Fitting a nanobody to a bacterial CULT domain

A binder at this site has to satisfy several kinds of chemistry at once. Exposed arginines, a cluster of cysteines and histidines, polar amides and a group of tryptophans lie close together, and covering a polar group costs energy unless something replaces the water it loses. The target is a CULT domain-containing protein from a Leptospiraceae bacterium, and the binder is a nanobody.

Target sequence: MRLIPLAEQKPGSEYPDAVRELLRSRNTKLRDAEETRELHQKERSEYAPWLVCARCAEPITMPENACSVDGRHRHICTNPQGITFEIGCFTQAPGVQTVGPEIIEHTWFAHYAWRIALCSRCHTHLGWCYTQERSADTDTLTKFAGLILNRLRAGNMPGSFS

Starting nanobody: QVQLQESGGGLVQAGGSLRLSCAASGSTSGINFIGWYRQAPGKEREFVAGIRKDGRTSYADSVKGRFTISRDNDTVYLQMNSLKPEDTAVYYCAAKVIRDPYYQYVYEYWGQGTQVTVSS

This is the structural model for those sequences.
């Protein structure tokens, strides 16, 4: 059994962040704002950013699918064996497959049943898919994925074709 | 607990073939998936091929058409054909185990690895 520590092994100074990447794209030689907008949309269409399985690079979800559940995107959750995960919530995760029945016991999100979610290619455990037990509240998501964030990495894939 | 023992590695010329075996023992009834992974010196471990409990298989793009994974009971085989020097690595077998649906966890068990060396 392996726990993936959340310790600050790299306090993020050398990894390009979103601000640094935005500044690099603004320093390219573009002619005007309209041309720049069209180039960015074209680049997004061809090289859509993905969150991929850290072990096999299977595309799992896109960052724009990130969502909040119970007021937060990121949650620190501990299972019945005492293993702690940092998960992020996503409206969909097309790169996972679920296994097992829907289970309400020990759920981290009230009124949501969970199923184990595995990478569809290499079966790395990537998190859980949640389905609302009953649609008792129209202001909440019917379903979402809670993905273990340190088992994903950023990846760029041409387009959104599989 | 699950124990995995790899065998079948060795030295082979480019274009040749090898067959790796992964024998699983112990509490094997909960095994959901057995996969092969490889790690070349100075590189991260990468997925090669896997077989699900229901018999469906998956492959890394770099090995599709050349490698075939199969299972006979608790032994998983990786037939490696048309080997290239870039296939040189330590090959590891790993099992993904779901024992109790209420644990919200998947266990991983790893073998010790077997060396595959492809000379040009």
């Amino acid at each position: 059994m392996r726990l993936i520590p959340l310790a600050e092994q790299k306090p993020g100074s050398e990894y390009p962040d979103a601000v640094r990447e935005l500044l690099r794209s603004r320093n390219t030689k573009l002619r005007d704002a309209e041309e720049t907008r069209e180039l960015h949309q074209k680049e997004r269409s061809e090289y859509a950013p993905w969150l991929v399985c850290a072990r096999c690079a299977e595309p799992i979800t896109m960052p724009e699918n990130a969502c909040s559940v119970d007021g937060r995107h990121r949650h620190i959750c501990t299972n019945p064996q005492g293993i702690t995960f940092e998960i992020g919530c996503f409206t969909q995760a097309p790169g996972v497959q679920t296994v097992g029945p829907e289970i309400i016991e020990h759920t981290w999100f009230a009124h949501y049943a969970w199923r184990i979610a595995l990478c569809s290619r290499c079966h790395t455990h990537l998190g859980w898919c949640y389905t609302q037990e009953r649609s008792a509240d129209t202001d909440t998501l019917t379903k979402f994925a809670g993905l273990i964030l340190n088992r994903l990495r950023a990846g760029n894939m041409p387009g959104s074709f599989s | 607990q699950v124990q995995l023992q790899e065998s079948g590695g060795g030295l082979v010329q480019a274009g040749g073939s090898l067959r790796l075996s992964c024998a699983a023992s112990g509490s094997t009834s909960g095994i959901n998936f057995i996969g092969w992974y490889r790690q070349a010196p100075g590189k991260e471990r990468e997925f090669v091929a896997g077989i699900r409990k229901d018999g469906r298989t998956s492959y890394a793009d770099s090995v599709k058409g050349r490698f075939t994974i199969s299972r006979d009971n608790d032994t998983v085989y990786l037939q490696m054909n048309s080997l290239k020097p870039e296939d040189t690595a330590v090959y590891y077998c790993a099992a993904k185990v779901i024992r109790d649906p209420y644990y919200q966890y998947v266990y991983e068990y790893w073998g010790q690895g077997t060396q595959v060396t492809v000379s040009s």

Residues are numbered sequentially along each chain, without an antibody numbering scheme. All structures are computed, and every change in binding is a model's prediction rather than a measurement. Each round mutates the template, meaning the best design so far. At the outset, the nanobody's framework, CDR1 and CDR2 meet target Arg55 and the stretch from Arg121 to His123, while CDR3 reaches toward the target's tryptophans.

1. The first round makes Phe33Tyr in CDR1 and Ile98Val in CDR3. Phe33 rests against target Cys122 and His123, while Ile98 only grazes target Val99 and Ile116. Predicted binding is reduced. Tyr33 keeps the packing and adds a hydrogen bond to the backbone of target Arg121, but Val98 brushes only Ile116, and framework Tyr37 loses contact with target Arg55. The new bond apparently does not compensate, and the template stands.

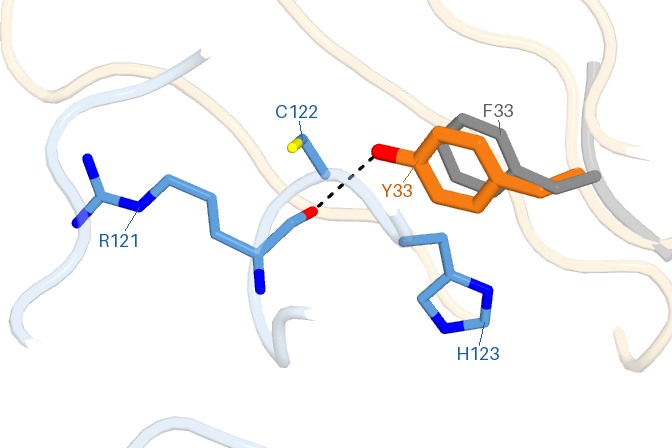
Phe33Tyr beside target Arg121, Cys122 and His123, with the old side chain gray, the new one orange and target residues blue. In every panel, a dashed line is a polar contact in that particular model; some don't hold up in repeat predictions, and the text doesn't count them.

2. Next come Tyr59Trp in CDR2, and Ile98Leu and Tyr105Asn in CDR3. Tyr59 skims target Arg121, Ile98 has its two light contacts, and Tyr105 lies against target Ile83 and Phe85. Predicted binding is essentially unchanged, and nothing is carried forward. Trp59 makes a backbone hydrogen bond to Arg121 and Leu98 packs against Val99, while Asn105 touches its neighbors only faintly. Gains and losses may cancel, or each may be small.

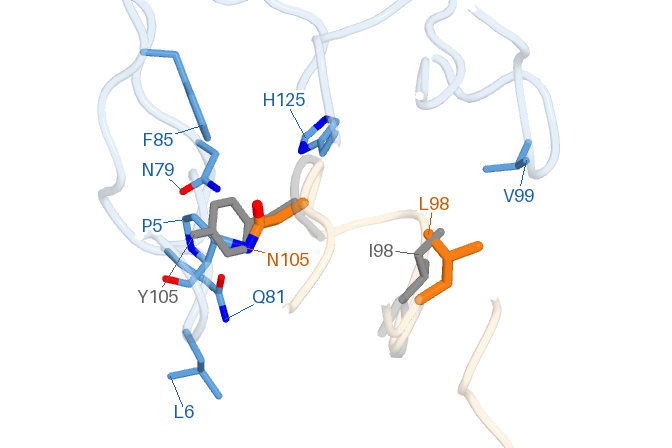
Tyr105Asn and Ile98Leu, with target residues including Gln81, Phe85, Val99 and His125.

3. Tyr103Asp is made alone in CDR3. The tyrosine leans on target Gln81, and its backbone hydrogen-bonds to target Asn79. Predicted affinity rises. Asp103 stays against Gln81 and now hydrogen-bonds to it, which suggests that a short carboxylate suits this amide better than an aromatic ring does. Asp103 enters the template.

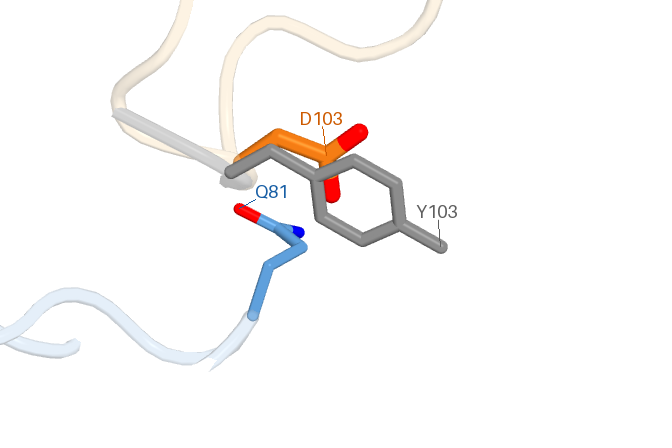
Tyr103Asp next to target Gln81.

4. This round pairs Tyr102Leu with Gln104Gly, both in CDR3. Tyr102 covers target Ile103 and Glu105. Gln104 sits among target His106, Trp108, Trp114 and Trp128, hydrogen-bonding to the His106 backbone. Predicted affinity stays about level, so the template is kept. Leu102 retains Ile103, and Gly104 trades the side-chain contacts for a backbone hydrogen bond to Trp128. Binder Glu108 also gains a salt bridge with target Arg55, which may offset the lost packing.

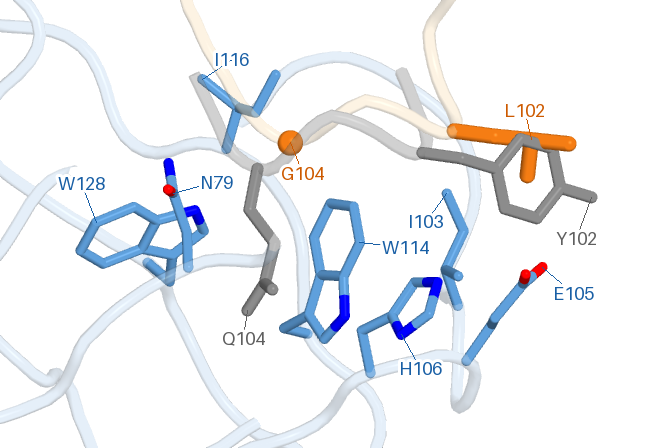
Gln104Gly and Tyr102Leu, with target residues including Ile103, His106, Trp114 and Trp128.

5. Glu108Leu replaces a CDR3 glutamate that, in the current template, makes only glancing contact with target Arg55. Predicted affinity falls sharply, and the mutation is dropped. The model cannot place this variant with confidence, so there are no new contacts to interpret. Opposite charges attract even without close contact, and Glu108 does form a salt bridge with Arg55 in related designs, so losing the charge is a plausible cause.

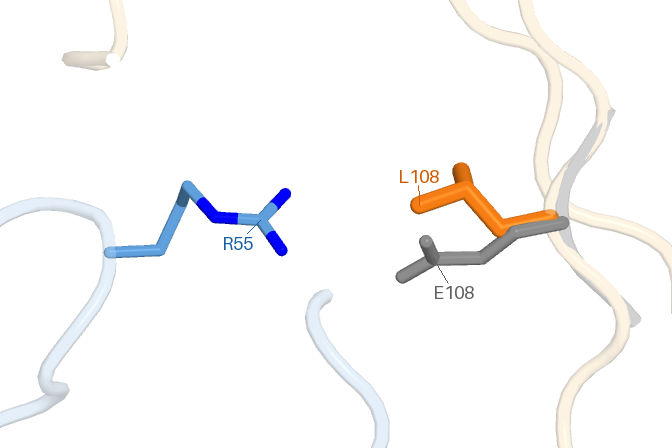
Glu108Leu near target Arg55, with the variant laid onto the earlier design's pose.

6. Asp103Arg and Tyr105Phe are made together. Asp103 holds its hydrogen bond to target Gln81, and Tyr105 contacts target Ile83 and Phe85. The variant comes out far behind in the prediction and is set aside. Arg103 reaches Gln81 without bonding to it, and Phe105 keeps only Ile83. Binder Tyr107 picks up a hydrogen bond to Gln81, while framework Lys64 approaches the like-charged target Arg121. Losing the aspartate is a likely cost, though it is not isolated here.

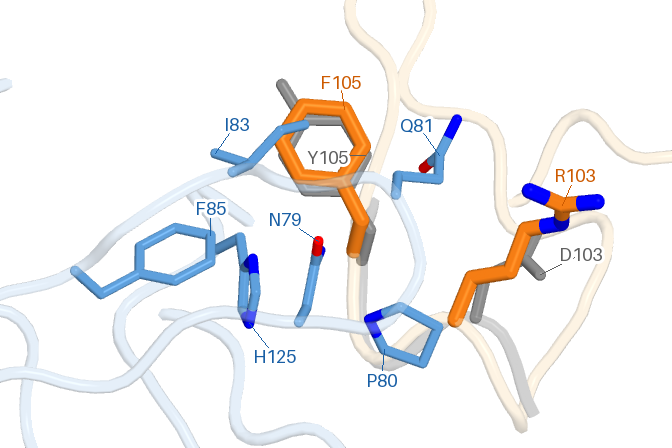
Tyr105Phe and Asp103Arg, with target residues including Gln81, Ile83 and Phe85.

7. Three CDR3 mutations follow: Lys96Tyr, Pro101Ile and Tyr105Asn. Lys96 touches target His123 and sits near the positive charge of target Arg55. Binder Pro101 meets the target's own Pro101, and Tyr105 lies on target Ile83 and Phe85. Predicted binding is improved, and all three join the template. Tyr96 hydrogen-bonds to Arg55 and packs against target His123 and Thr124, Ile101 meets target Ile103, and Asn105 keeps Ile83. Binder Glu108 gains its salt bridge with Arg55, although binder Tyr37 and Ile98 each lose a contact. Replacing repulsion with a hydrogen bond is an attractive explanation, but the credit belongs to the set.

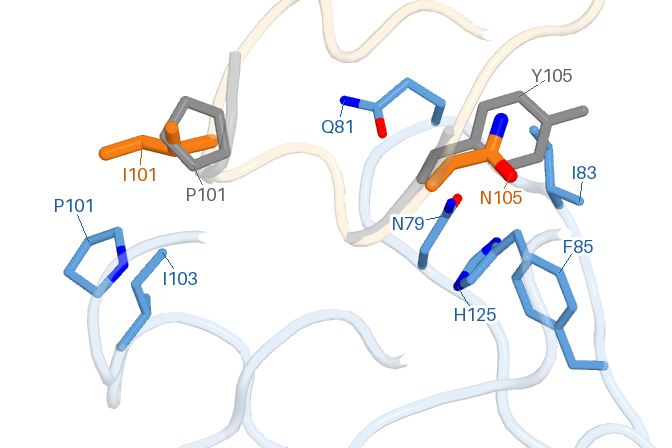
Tyr105Asn and Pro101Ile, with target residues including Ile83, Phe85, Pro101 and Ile103.

8. Here the mutations are Tyr96Trp, Asp103Glu and Glu108Ala. The old side chains all make polar contacts: Tyr96 and Glu108 with target Arg55, and Asp103 with target Gln81. Predicted affinity is much lower, and the template stays. Trp96 bonds instead to the backbone of target Cys122 and His123, Ala108 has no lasting contact, and Glu103 merely grazes Gln81. Arg55 thus loses two partners, and the longer acid fails to reproduce the aspartate's bond. Either could contribute.

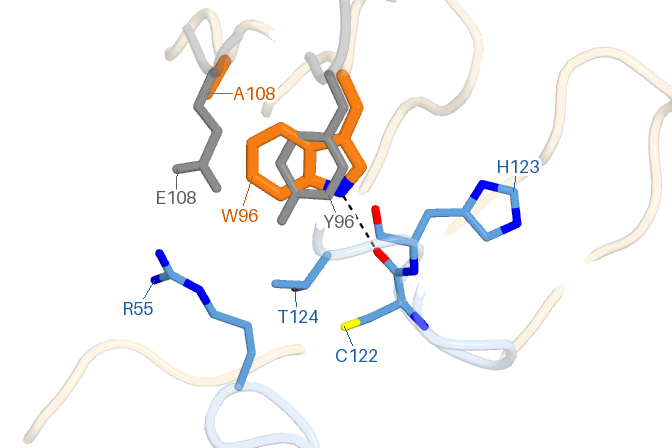
Tyr96Trp and Glu108Ala, with target Arg55, Cys122, His123 and Thr124.

9. Asn32Leu in CDR1 is combined with Tyr102Leu. Asn32 hydrogen-bonds to target His123, and Tyr102 spans target Ile103 and Glu105. The pair comes out ahead in the prediction, and both leucines enter the template. Leu32 lightly touches target Leu118 and His123, and Leu102 keeps Ile103. Binder Gln104 leaves target His106 and makes a backbone hydrogen bond to target Asn79. These contacts do not clearly explain the gain, and neither leucine is tested alone.

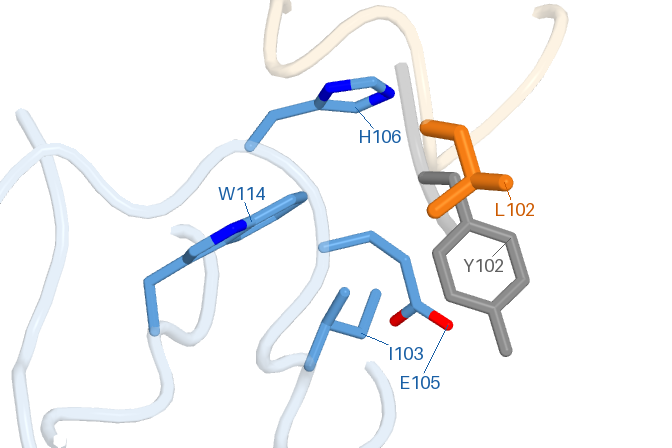
Tyr102Leu near target Ile103, Glu105, His106 and Trp114.

10. Phe33Ser and Asp103Thr change the ring lying on target Cys122 and His123 and the acid that bonds to target Gln81, with its backbone held by target Asn79. Predicted binding is greatly reduced, so neither is kept. Ser33 hydrogen-bonds to His123 but loses Cys122, and Thr103 touches Gln81 with both hydrogen bonds gone. Small hydroxyl side chains seem unable to replace the ring's surface and the carboxylate's bonding together.

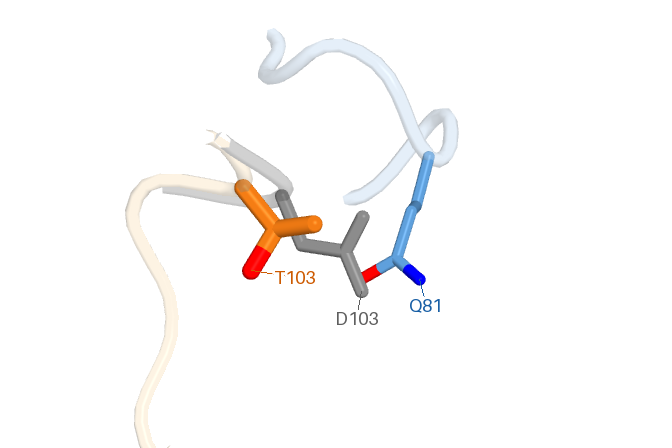
Asp103Thr beside target Gln81.

11. Phe33Tyr returns, this time with Gln104Leu. Phe33 contacts target Cys122 and His123, while Gln104 lies among the three target tryptophans with its backbone bonded to target Asn79. Together the mutations are expected to hurt, and the template stands. Tyr33 adds a hydrogen bond to the Cys122 backbone. Leu104 keeps the tryptophans and adds target Pro80 and His106, but loses the Asn79 bond. Burying the tyrosine hydroxyl may carry a cost, or the leucine may displace the loop.

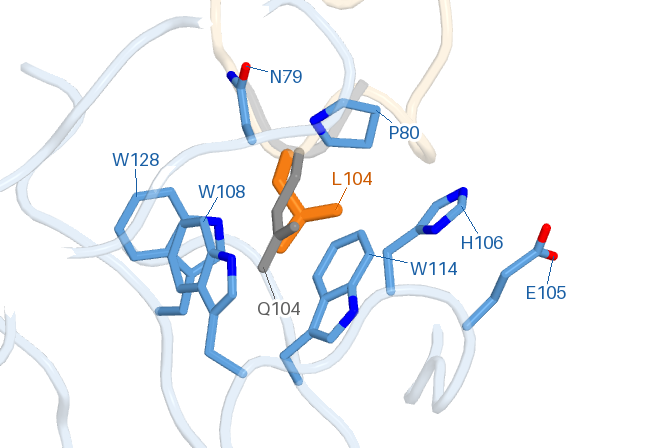
Gln104Leu among target residues including Pro80, His106, Trp108, Trp114 and Trp128.

12. Leu102Ile, Gln104Phe and Val106Gln all alter CDR3. Leu102 rests on target Ile103, Gln104 on the tryptophans, and Val106 on target Ile116 and His125. Predicted affinity drops steeply, and the variant is discarded. No reliable binding pose emerges. Phenylalanine may crowd the tryptophans, or glutamine may suit valine's largely nonpolar spot poorly, but both ideas are conjecture.

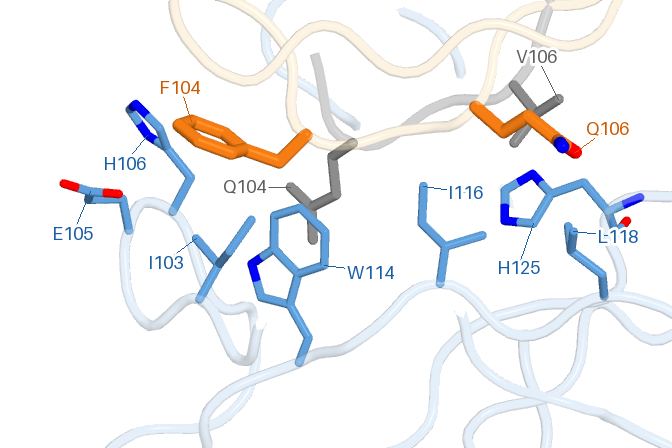
Gln104Phe and Val106Gln, with target residues including His106, Trp114, Ile116 and His125.

13. Phe33Leu is paired with Ser58Thr in CDR2. Phe33 covers target Cys122 and His123, and Ser58 lies against target Arg121, hydrogen-bonding to its backbone. Predicted affinity is lower, leaving the template as it is. Thr58 preserves the serine's contacts, whereas Leu33 loses Cys122, and binder Gln104 loses its bond to target Asn79. The reduced coverage at position 33 looks the likelier cause.

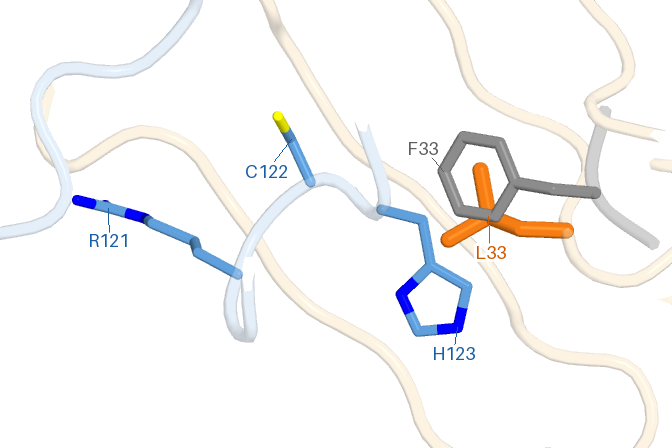
Phe33Leu beside target Arg121, Cys122 and His123.

14. This round makes Arg52Thr in CDR2, with Tyr96Gln and Asp103Thr. Arg52 hydrogen-bonds to target Gln97 and the Ser120 backbone and lies against target His123. Tyr96 bonds to target Arg55, and Asp103 to target Gln81. The variant falls far behind in the prediction and is not retained. Thr52 hardly reaches His123, Gln96 keeps only His123, and Thr103 keeps its backbone bond to target Asn79 but no longer bonds to Gln81. The combined loss of polar contacts probably outweighs the few that neighboring CDR3 residues gain.

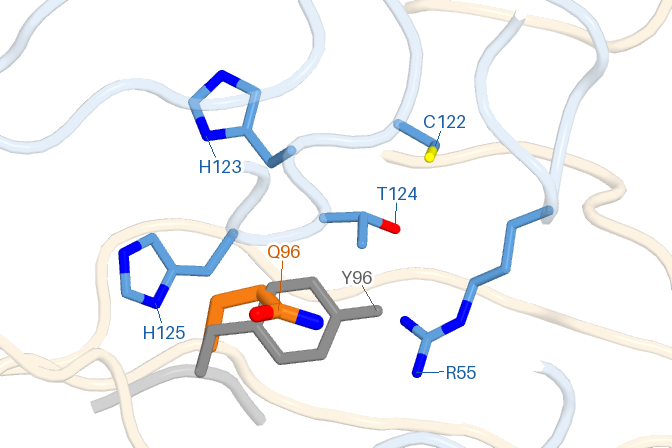
Tyr96Gln near target Arg55, Cys122, His123, Thr124 and His125.

15. Asn105Ile replaces a side chain that only brushes target Asn79, Ile83, Phe85, Ile116 and His125. Predicted binding is about the same, and Asn105 stays. Ile105 packs against Ile83, Phe85 and His125, while binder Gln104 exchanges its bond to Asn79 for one to the target His106 backbone. Extra nonpolar contact here seems to offer little net benefit.

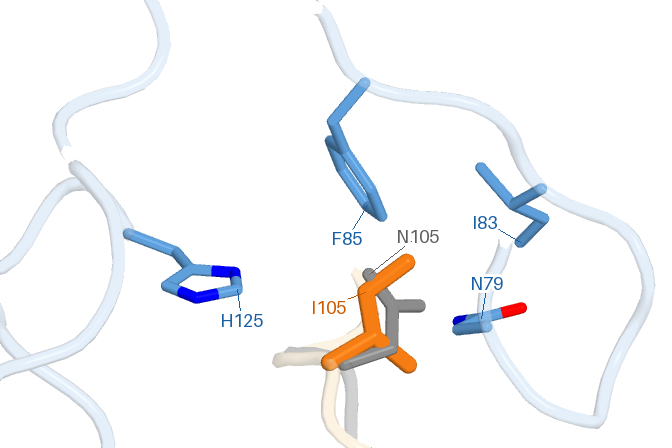
Asn105Ile among target Asn79, Ile83, Phe85 and His125.

The best design overall is the template from round 9, carrying Asn32Leu, Lys96Tyr, Pro101Ile, Tyr102Leu, Tyr103Asp and Tyr105Asn. Its predicted binding is much improved over the start, and its interface is modelled with confidence.

Final nanobody: QVQLQESGGGLVQAGGSLRLSCAASGSTSGILFIGWYRQAPGKEREFVAGIRKDGRTSYADSVKGRFTISRDNDTVYLQMNSLKPEDTAVYYCAAYVIRDILDQNVYEYWGQGTQVTVSS

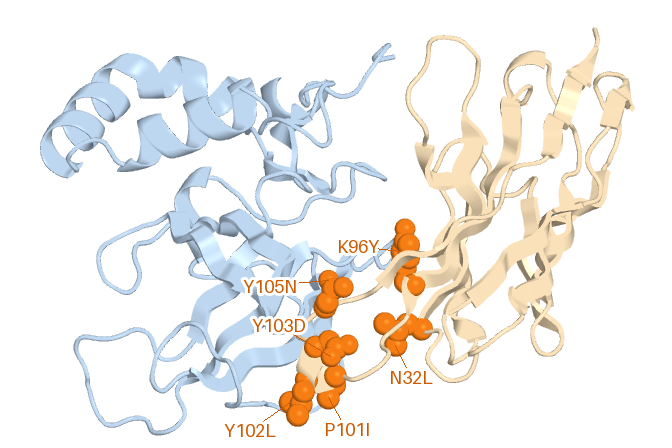
The final complex, with the target pale blue, the binder pale orange and the side chains that differ from the start as orange spheres.

What does this target want? The predictions favor polar partners in particular places. The clearest evidence, from single mutations, supports binder Asp103 facing target Gln81 and binder Glu108 facing target Arg55. Combined mutations also favor Tyr96, a neutral hydrogen-bonding partner for Arg55, along with Phe33 over target Cys122 and His123 and the long reach of Arg52 to target Gln97 and Ser120. Binder Phe47, Ser58 and Asp61 surround target Arg121 with packing, a hydrogen bond and a salt bridge, although Phe47 and Asp61 are never varied.

Along CDR3, the favored design places aliphatic side chains at 101 and 102 against target Ile103, and at 98 and 106 against target Ile116, with Gln104 among the tryptophans. Position 105 accepts asparagine or isoleucine about equally. The predictions argue against removing the acid at 108, lengthening or replacing the aspartate at 103, and exchanging Phe33. More tentatively, they disfavor a positive charge beside target Arg55 and bulky nonpolar residues at 104.